On the cupin domain protein from Cytophagales, the binder covers a strongly basic surface. Lysines and arginines ring a smaller area of polar, aliphatic and histidine side chains. The binder is a 63-residue helical miniprotein.

Target: MKETDKSQPAGTPRNEHMHTTDLTALAQELKGEENWQKTGRGSRTVLKSETLRIVLNVMRAGSEIKPHQAPGPISVQVLQGRIKFITGAGAVELTNGKLLTLQAHMRHSVEAIEESTFLLTVSPLPSKA

Starting binder: MLTPTSRAFLRRVEEEEPDDPYEYFYIFQNYFEADEVEDAQRALEAAGGSLEAFLRYLRRRLR

Co-folded model of the target and the binder:
């Protein structure tokens, strides 16, 4: 039985049930893209649904994400490196092992103190239907 | 007429299928230089959450 090691069994492609992503490998992929070399910034949406959005971010040392806001509450978890997360209430430094949460629609920016990888999770608030 | 940067941005938009102006902006800031991102950030604020208004900006910008 030699058909199984590189392909999934029948029923495997059920994207709405279970999805796995190797975030380390994805971060390396993003750092190999031309936009990374040009801007020092890269991201990839890992999961998007009506209630949950997960985005992996990579930043070169010294790069920044300009002030913006998200359509729902967020969490930020640094996987590698060190970032400064800046809001109107002040700034905090985040490194591996720290988790930040922020309420919806709060303006924030990010500065990479070191080359960094972080996971952004957003729970979008429903718009009026 | 599109630059290589604009084509890369639009290809990524096709892949991610953004639903709101904040998603479009987040993708945009990966591809464009700091001064271009500052301009887009002002346009995002002026759009006030309107996807149509921000898309109008992007169409002008990417020409």

In the starting binder, acidic residues 16 to 23 face the target's Thr45, Lys48 and Arg53. Helix 2 crosses the middle, where Tyr26 and Asn30 reach target residues Ser43 and Asn57, and helix 3 lies near Lys66 and Arg107.

Every structure and binding effect described here is a model's prediction, not a laboratory finding. Each candidate is compared with the baseline, the best design so far, and takes its place only if predicted to bind better.

### Ile27 and Gln41

Does I27L/Q41R disrupt the binder's association with the target? In the baseline, Ile27 on helix 2 has no lasting target contact, and Gln41 on helix 3 only grazes the target's Pro67 and Arg107.

Yes, association is predicted to be disrupted, and severely. The model finds no dependable placement for this candidate, so there are no new contacts to read. Arg41 would bring positive charge towards Arg107, a possible source of repulsion. The baseline stays.

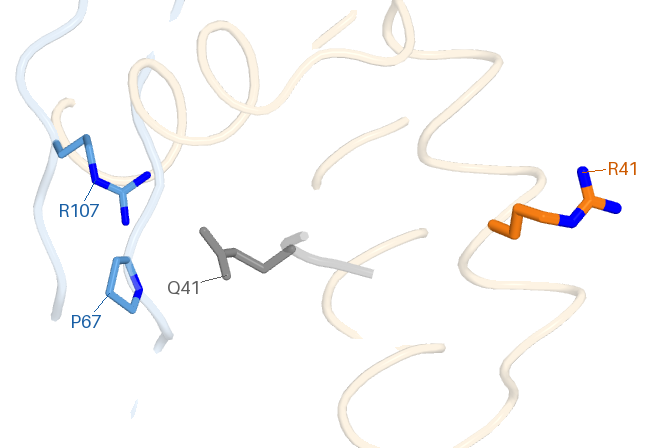
Q41R laid onto the earlier design's pose, with the old side chain gray, the new one orange, and target residues Pro67 and Arg107 blue. In every panel, a dashed line is a polar contact in that particular model; the text counts only contacts that most of the models share.

### Tyr26 and Asn30

Tyr26 touches the target's Ser43, Val55, Asn57 and Leu120 and hydrogen-bonds to Asn57. Asn30 touches Gly42, hydrogen-bonds to Ser43, and makes a backbone hydrogen bond to Thr39. How does Y26F/N30Q alter the interaction?

The interaction is predicted to be diminished. Phe26 keeps only Ser43 and Asn57, without the hydrogen bond. Gln30 keeps its predecessor's contacts and adds a bond to Ser43's backbone. The likelier cost is the lost hydroxyl at 26, though the pair is not separated. The baseline stands.

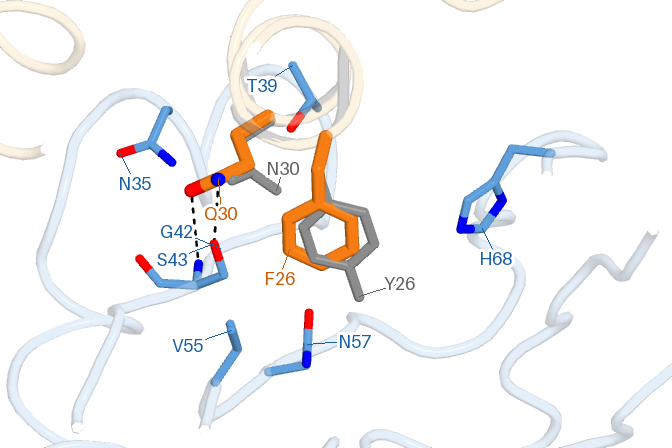
Y26F/N30Q beside target residues Asn35, Thr39, Gly42, Ser43, Val55, Asn57 and His68.

### Asn30 and Val37

After N30Q/V37I, does the binder hold the target more or less avidly? Asn30 has the contacts just described, and Val37 on helix 3 rests against the target's Lys66.

Less avidly, the model predicts. Gln30 again bonds to both the side chain and backbone of Ser43, and Ile37 still covers Lys66. Nearby, Tyr26 trades Val55 for Ile65, and Tyr22 loses Pro71. Glutamine's extra length may unsettle its neighbors, but the contacts do not settle the matter. No replacement is carried forward.

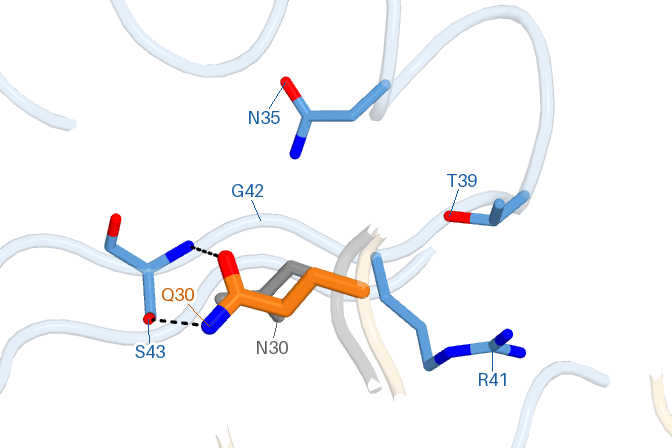
N30Q beside target residues Asn35, Thr39, Arg41, Gly42 and Ser43.

### Glu23 and Gln41

Glu23 on helix 2 lies against the target's Lys48 and Arg53 and forms salt bridges with both. Gln41 has only its light touch on Pro67 and Arg107. Is E23L/Q41D bad news for binding?

Yes, predicted binding suffers badly. No trustworthy placement emerges, so the contacts cannot explain the result. Leucine carries no charge to pair with Lys48 and Arg53, which may be a large part of the loss. The baseline is unchanged.

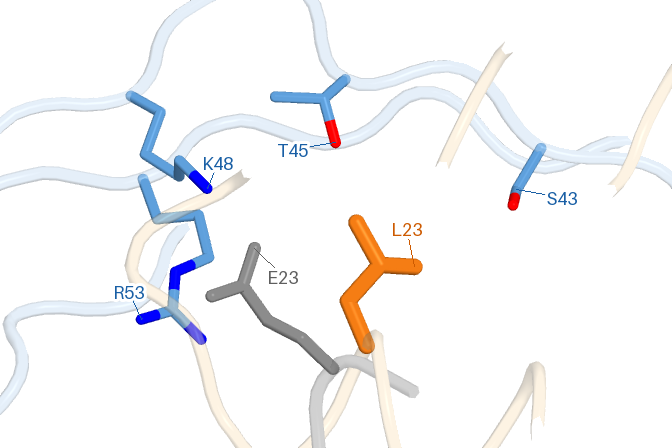
E23L laid onto the earlier design's pose, with target residues Ser43, Thr45, Lys48 and Arg53.

### Arg12 and Glu16

What does R12A/E16K do to how well the binder recognises the target? On helix 1, Arg12 sits close to the target's Arg44, a pairing of like charges. Glu16 hydrogen-bonds to Thr45's side chain and backbone, and its own backbone bonds to Lys48.

Recognition is predicted to suffer greatly. The model again offers no reliable placement. Lys16 puts a positive charge where the target is already basic, a plausible reason for the decline, although R12A may contribute. The baseline stays.

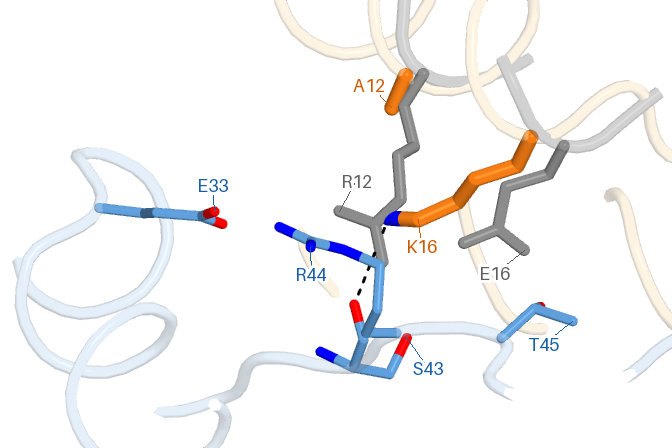
R12A/E16K beside target residues Glu33, Ser43, Arg44 and Thr45.

### Glu16 and Glu38

Glu16 has the Thr45 and Lys48 bonds just described, while Glu38 on helix 3 leans on the target's Lys66 and forms a salt bridge with it. Is E16L/E38D affinity-enhancing, affinity-reducing or affinity-neutral?

Affinity-reducing, by prediction. Leu16 keeps the backbone bond to Lys48 but loses both bonds to Thr45, as a nonpolar side chain must. Asp38 keeps its salt bridge but no longer leans on Lys66. The lost polarity at 16 probably matters, though the two replacements are not tested apart. Neither is kept.

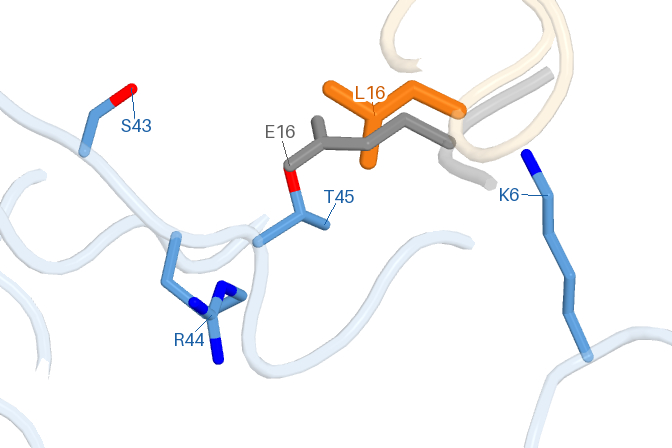
E16L beside target residues Lys6, Ser43, Arg44 and Thr45.

### Asn30 and Glu45

Does N30L/E45L disrupt association with the target? Asn30 bonds to Ser43 and, through its backbone, Thr39. Glu45 on helix 3 forms a salt bridge with the target's Arg107.

Yes, the model predicts a large disruption, with no placement firm enough to interpret. Leucine can supply neither the side-chain hydrogen bond at 30 nor the charge at 45, so either loss could contribute. The baseline remains.

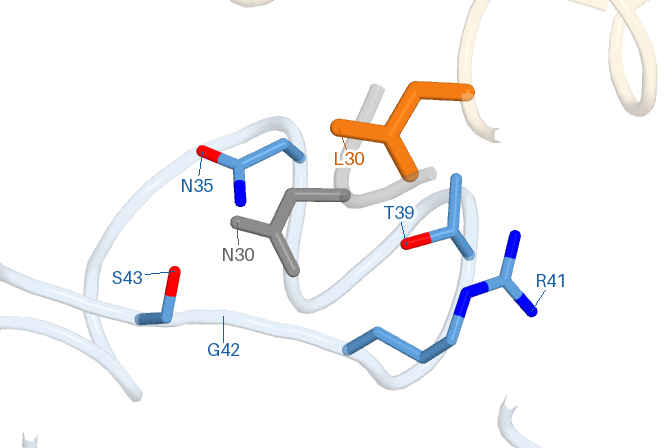
N30L laid onto the earlier design's pose, with target residues Asn35, Thr39, Arg41, Gly42 and Ser43.

### Glu16 and Glu33

Glu16 bonds to Thr45 and Lys48 as before. Glu33, in the loop after helix 2, lightly brushes the target's Lys38 and Arg41. How does E16D/E33G alter the interaction?

The interaction is predicted to be enhanced. Asp16 keeps the bond to Thr45's side chain and the backbone bond to Lys48, giving up only the one to Thr45's backbone. Gly33 touches nothing lastingly. Arg12 now hydrogen-bonds to Ser43 instead of crowding Arg44, and Phe25 moves from His68 to Lys66. Relief of that like-charge contact may help, but the gain belongs to the pair. Both replacements enter the baseline.

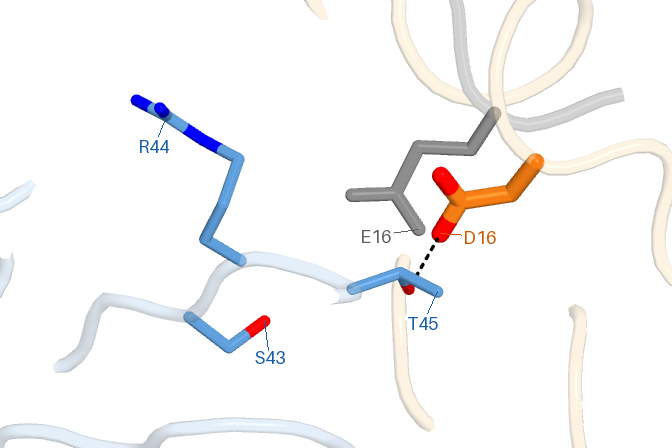
E16D beside target residues Ser43, Arg44 and Thr45.

### Pro18 and Glu23

After P18E/E23D, does the binder bind more or less avidly? Pro18 barely meets the target's Lys48, while Glu23 has salt bridges to Lys48 and Arg53 and lies against Arg53.

Much less avidly, the model predicts. Glu18 gains a salt bridge with Lys48, and Asp23 keeps both of its own but, being shorter, no longer lies against Arg53. Meanwhile Asp16 and Glu17 lose their backbone bonds to Lys48, and Asp19 loses its salt bridge there. An added acid seems to displace existing partners rather than add to them. The baseline stays.

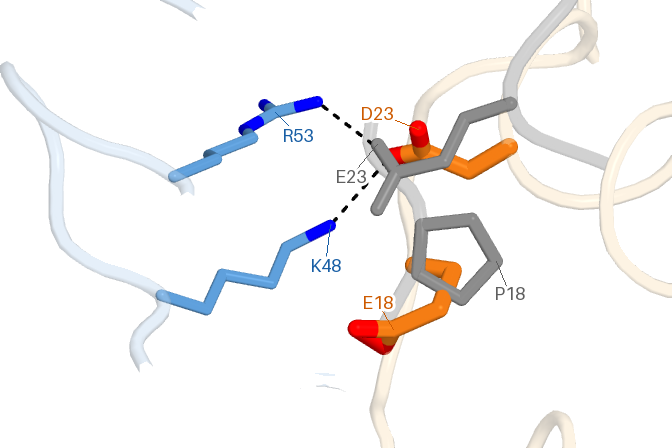
P18E/E23D beside target residues Lys48 and Arg53.

### Phe25 and Tyr26

Phe25 covers the target's Lys66. Tyr26 hydrogen-bonds to Asn57 and touches His68 and Leu120. Is F25V/Y26I bad news for binding?

Yes, predicted binding suffers. The binder shifts: Val25 has no lasting contact, and Ile26 touches Val55 while its backbone bonds to Ser43. Arg12 returns to Arg44, and the bonds from Asp16 to Thr45 and Asp19 to Lys48 disappear. Both new side chains are smaller and lack an aromatic ring, which probably weakens the center. Neither is retained.

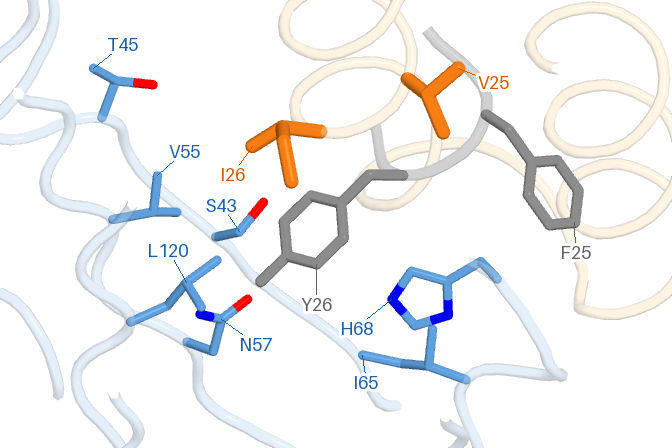
F25V/Y26I beside target residues Ser43, Thr45, Val55, Asn57, Ile65, His68 and Leu120.

### Tyr26 and Asn30 again

How does Y26I/N30A affect recognition of the target? Tyr26 has its bond to Asn57. Asn30 bonds to Ser43's side chain and backbone, touches Gly42, and makes backbone bonds to Asn35 and Thr39.

Recognition is predicted to suffer greatly. Ile26 makes only faint contact with Ser43, Ile65 and His68. Ala30 keeps Gly42 and the backbone bond to Asn35, but loses Thr39 and Ser43. Two polar side chains are gone at once, a likely reason for the size of the drop. The baseline holds.

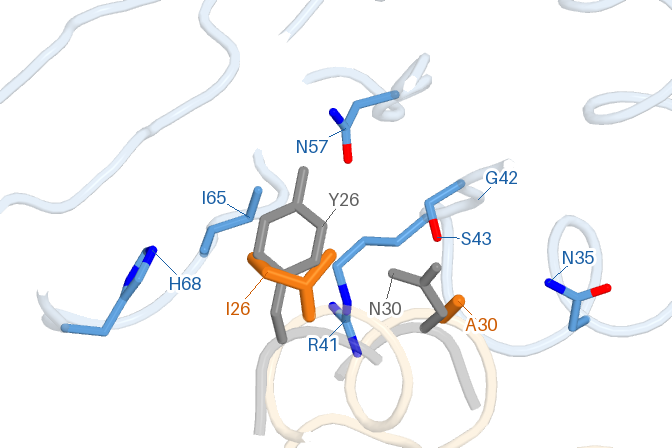
Y26I/N30A beside target residues Asn35, Arg41, Gly42, Ser43, Asn57, Ile65 and His68.

### Asn30 and Tyr31

Asn30 has the contacts just listed, and Tyr31 rests against the target's Asn35. Is N30G/Y31W affinity-enhancing, affinity-reducing or affinity-neutral?

Strongly affinity-reducing, by prediction. Gly30 keeps both backbone bonds but, with no side chain, loses Gly42 and Ser43. Trp31 still rests on Asn35. The missing side chain at 30 is a reasonable suspect, with Trp31's share unknown. The baseline is unaltered.

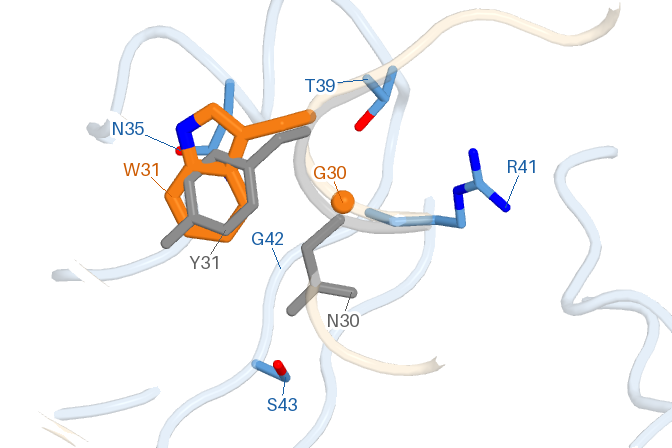
N30G/Y31W beside target residues Asn35, Thr39, Arg41, Gly42 and Ser43.

### Tyr22 and Asn30

Does Y22S/N30H disrupt association? Tyr22 at the start of helix 2 lies against the target's Gln69, and Asn30 has its bonds to Ser43, Asn35 and Thr39.

Yes, association is predicted to be disrupted. Ser22 still touches Gln69 and bonds to its backbone. His30 reaches Arg41, Gly42 and Ser43 and bonds to Ser43 and Asn57, but loses the backbone bond to Thr39. Tyr26 also loses Leu120. Histidine's greater bulk may be awkward here, yet the contacts alone do not account for the decline. The baseline stays.

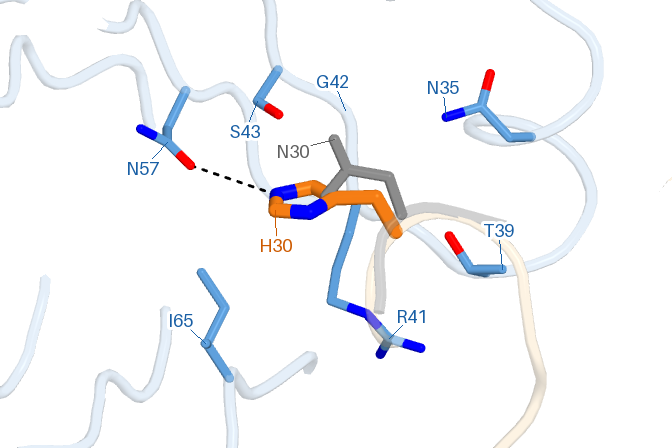
N30H beside target residues Asn35, Thr39, Arg41, Gly42, Ser43, Asn57 and Ile65.

### Tyr22 and Phe32

Tyr22 lies against Gln69, and Phe32, just past helix 2, makes a backbone hydrogen bond to the target's Arg41. How does Y22H/F32W alter the interaction?

It is predicted to be diminished. His22 still meets Gln69, and Trp32 keeps its backbone bond. The visible losses are elsewhere: Tyr26 leaves Leu120, and Gln29 leaves Lys66. These offer only a partial explanation. Neither replacement carries forward.

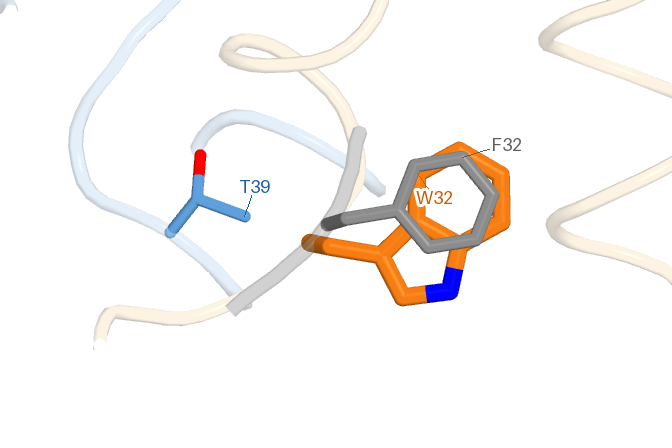
F32W beside target residue Thr39.

### Glu17 and Gln41

After E17Q/Q41W, is binding more or less avid? Glu17 makes a backbone hydrogen bond to the target's Lys48, and Gln41 now hydrogen-bonds to Pro67's backbone.

Less avid, the model predicts. Gln17 keeps its backbone bond. Trp41 keeps the bond to Pro67 and adds contact with Pro67 and Lys66, while Gln29 loses Lys66. Removing a negative charge near Lys48 may cost something, but more contact at 41 evidently does not rescue the pair. The baseline stands.

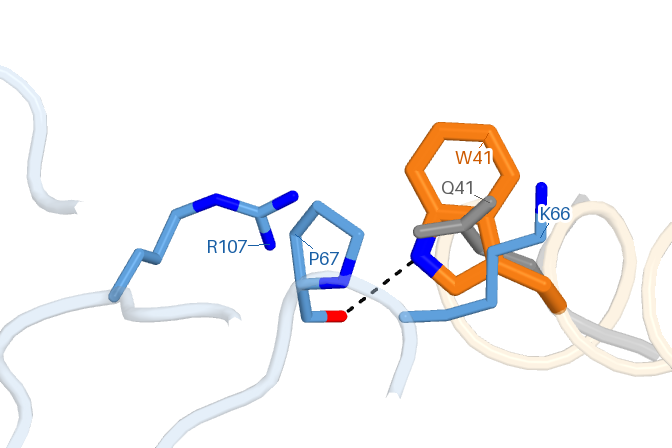
Q41W beside target residues Lys66, Pro67 and Arg107.

### Tyr26 and Val37

Tyr26 bonds to Asn57 and touches His68 and Leu120, while Val37 covers Lys66. Is Y26K/V37F bad news?

Yes, predicted binding suffers heavily. The binder shifts, and Lys26 has only weak contact with its surroundings and no bond to Asn57. Phe37 still covers Lys66. Arg12 loses Ser43 and nears Arg44, and Asp16 loses Thr45. A positive charge probably suits this partly nonpolar site on a basic surface poorly. The baseline remains.

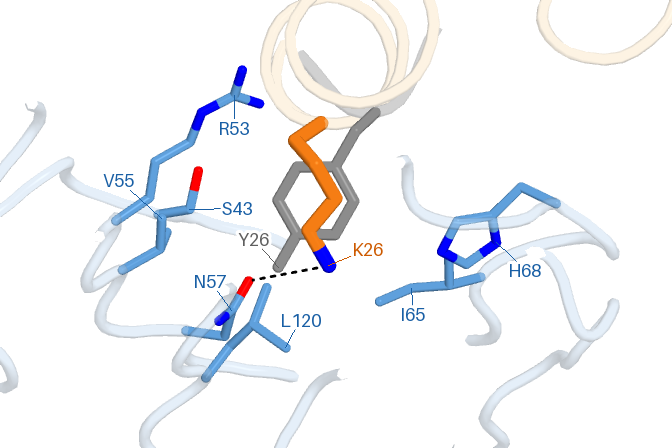
Y26K beside target residues Ser43, Arg53, Val55, Asn57, Ile65, His68 and Leu120.

### Arg12 and Phe25

How does R12H/F25K affect recognition? Arg12 hydrogen-bonds to Ser43's side chain and backbone, and Phe25 covers Lys66.

Recognition is predicted to suffer greatly. His12 merely skims Ser43, and Lys25 merely skims Pro67. Gln29 and Val37 also lose Lys66. Lysine at 25 sets like charge near Lys66, which may push this edge away, though the lost Arg12 bonds could matter too. Neither replacement is kept.

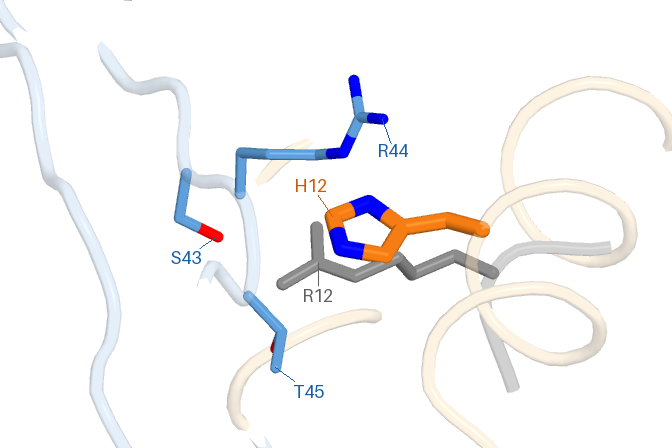
R12H beside target residues Ser43, Arg44 and Thr45.

### Asn30 and Gln41

Asn30 bonds to Ser43, Asn35 and Thr39, and Gln41 bonds to Pro67's backbone. Is N30P/Q41E affinity-enhancing, affinity-reducing or affinity-neutral?

Strongly affinity-reducing, by prediction, with no dependable placement to examine. Proline lacks asparagine's polar side chain, a plausible part of the loss, while the effect of Glu41 cannot be separated. The baseline is unchanged.

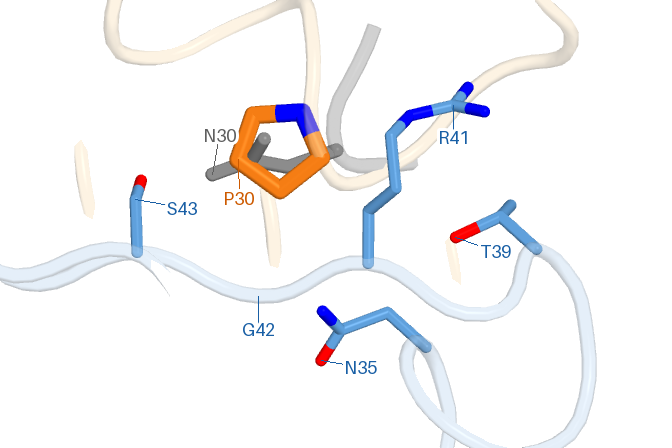
N30P beside target residues Asn35, Thr39, Arg41, Gly42 and Ser43.

### Phe25 and Arg61

Does F25W/R61F disrupt association? Phe25 covers Lys66, while Arg61 on helix 4 has no lasting target contact.

No, association is predicted to be promoted. Trp25 spans Ile65, Lys66 and His68, whereas Phe61 still touches nothing lastingly. Asp20 gains Pro71, Gln29 gains a side-chain bond to Arg41, and Asn30 gains one to Gly42's backbone. Tryptophan's larger aromatic surface is a likely contributor, but Phe61 is not tested alone. Both replacements join the baseline.

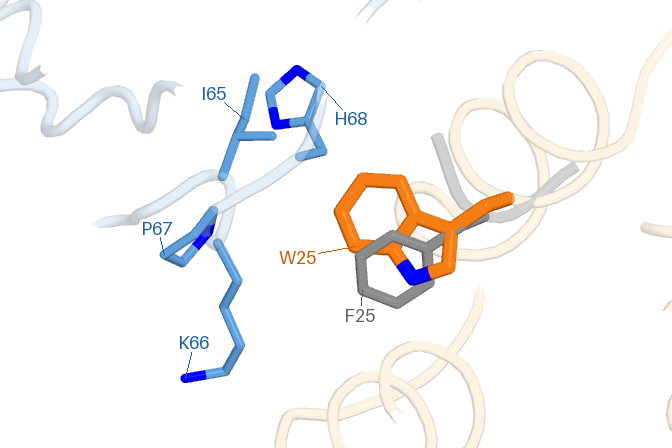
F25W beside target residues Ile65, Lys66, Pro67 and His68.

### What this target wants from a binder

The overall best design carries E16D, F25W, E33G and R61F, and is predicted to bind far better than the start.

Final binder: MLTPTSRAFLRRVEEDEPDDPYEYWYIFQNYFGADEVEDAQRALEAAGGSLEAFLRYLRRFLR

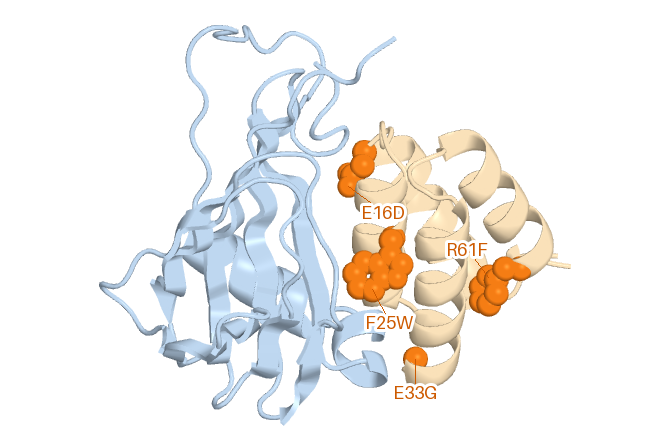
The whole final complex, with the target pale blue, the binder pale orange, and side chains that differ from the start shown as orange spheres.

The predictions favor an acidic edge facing Lys48 and Arg53. Position 23 appears to need glutamate: candidates with leucine or the shorter aspartate both fall far. Position 16 tolerates aspartate, while candidates with leucine or lysine there decline. More acid is not automatically better, as P18E/E23D suggests.

At the center, position 30 favors asparagine, small and polar. Every candidate with glutamine, leucine, alanine, glycine, histidine or proline there is predicted to be worse, though always alongside a second replacement. Position 26 favors tyrosine, which combines an aromatic ring with a bond to Asn57; candidates with phenylalanine, isoleucine or lysine all lose ground.

Position 25 favors a broad aromatic side chain over Lys66 and His68. The tryptophan candidate gains, while those with valine or lysine lose. Arginine at 12 looks useful when it bonds to Ser43 rather than crowding Arg44. At 41, candidates with arginine, aspartate, glutamate or tryptophan all do worse than glutamine, but their partners leave the cause open.

The choices to avoid are added positive charge against this basic surface, nonpolar side chains where Ser43, Thr45 or Asn57 offers a hydrogen bond, and changes that pull the acidic edge away from Lys48. Since every candidate pairs two replacements, these remain leanings of the model, not isolated effects.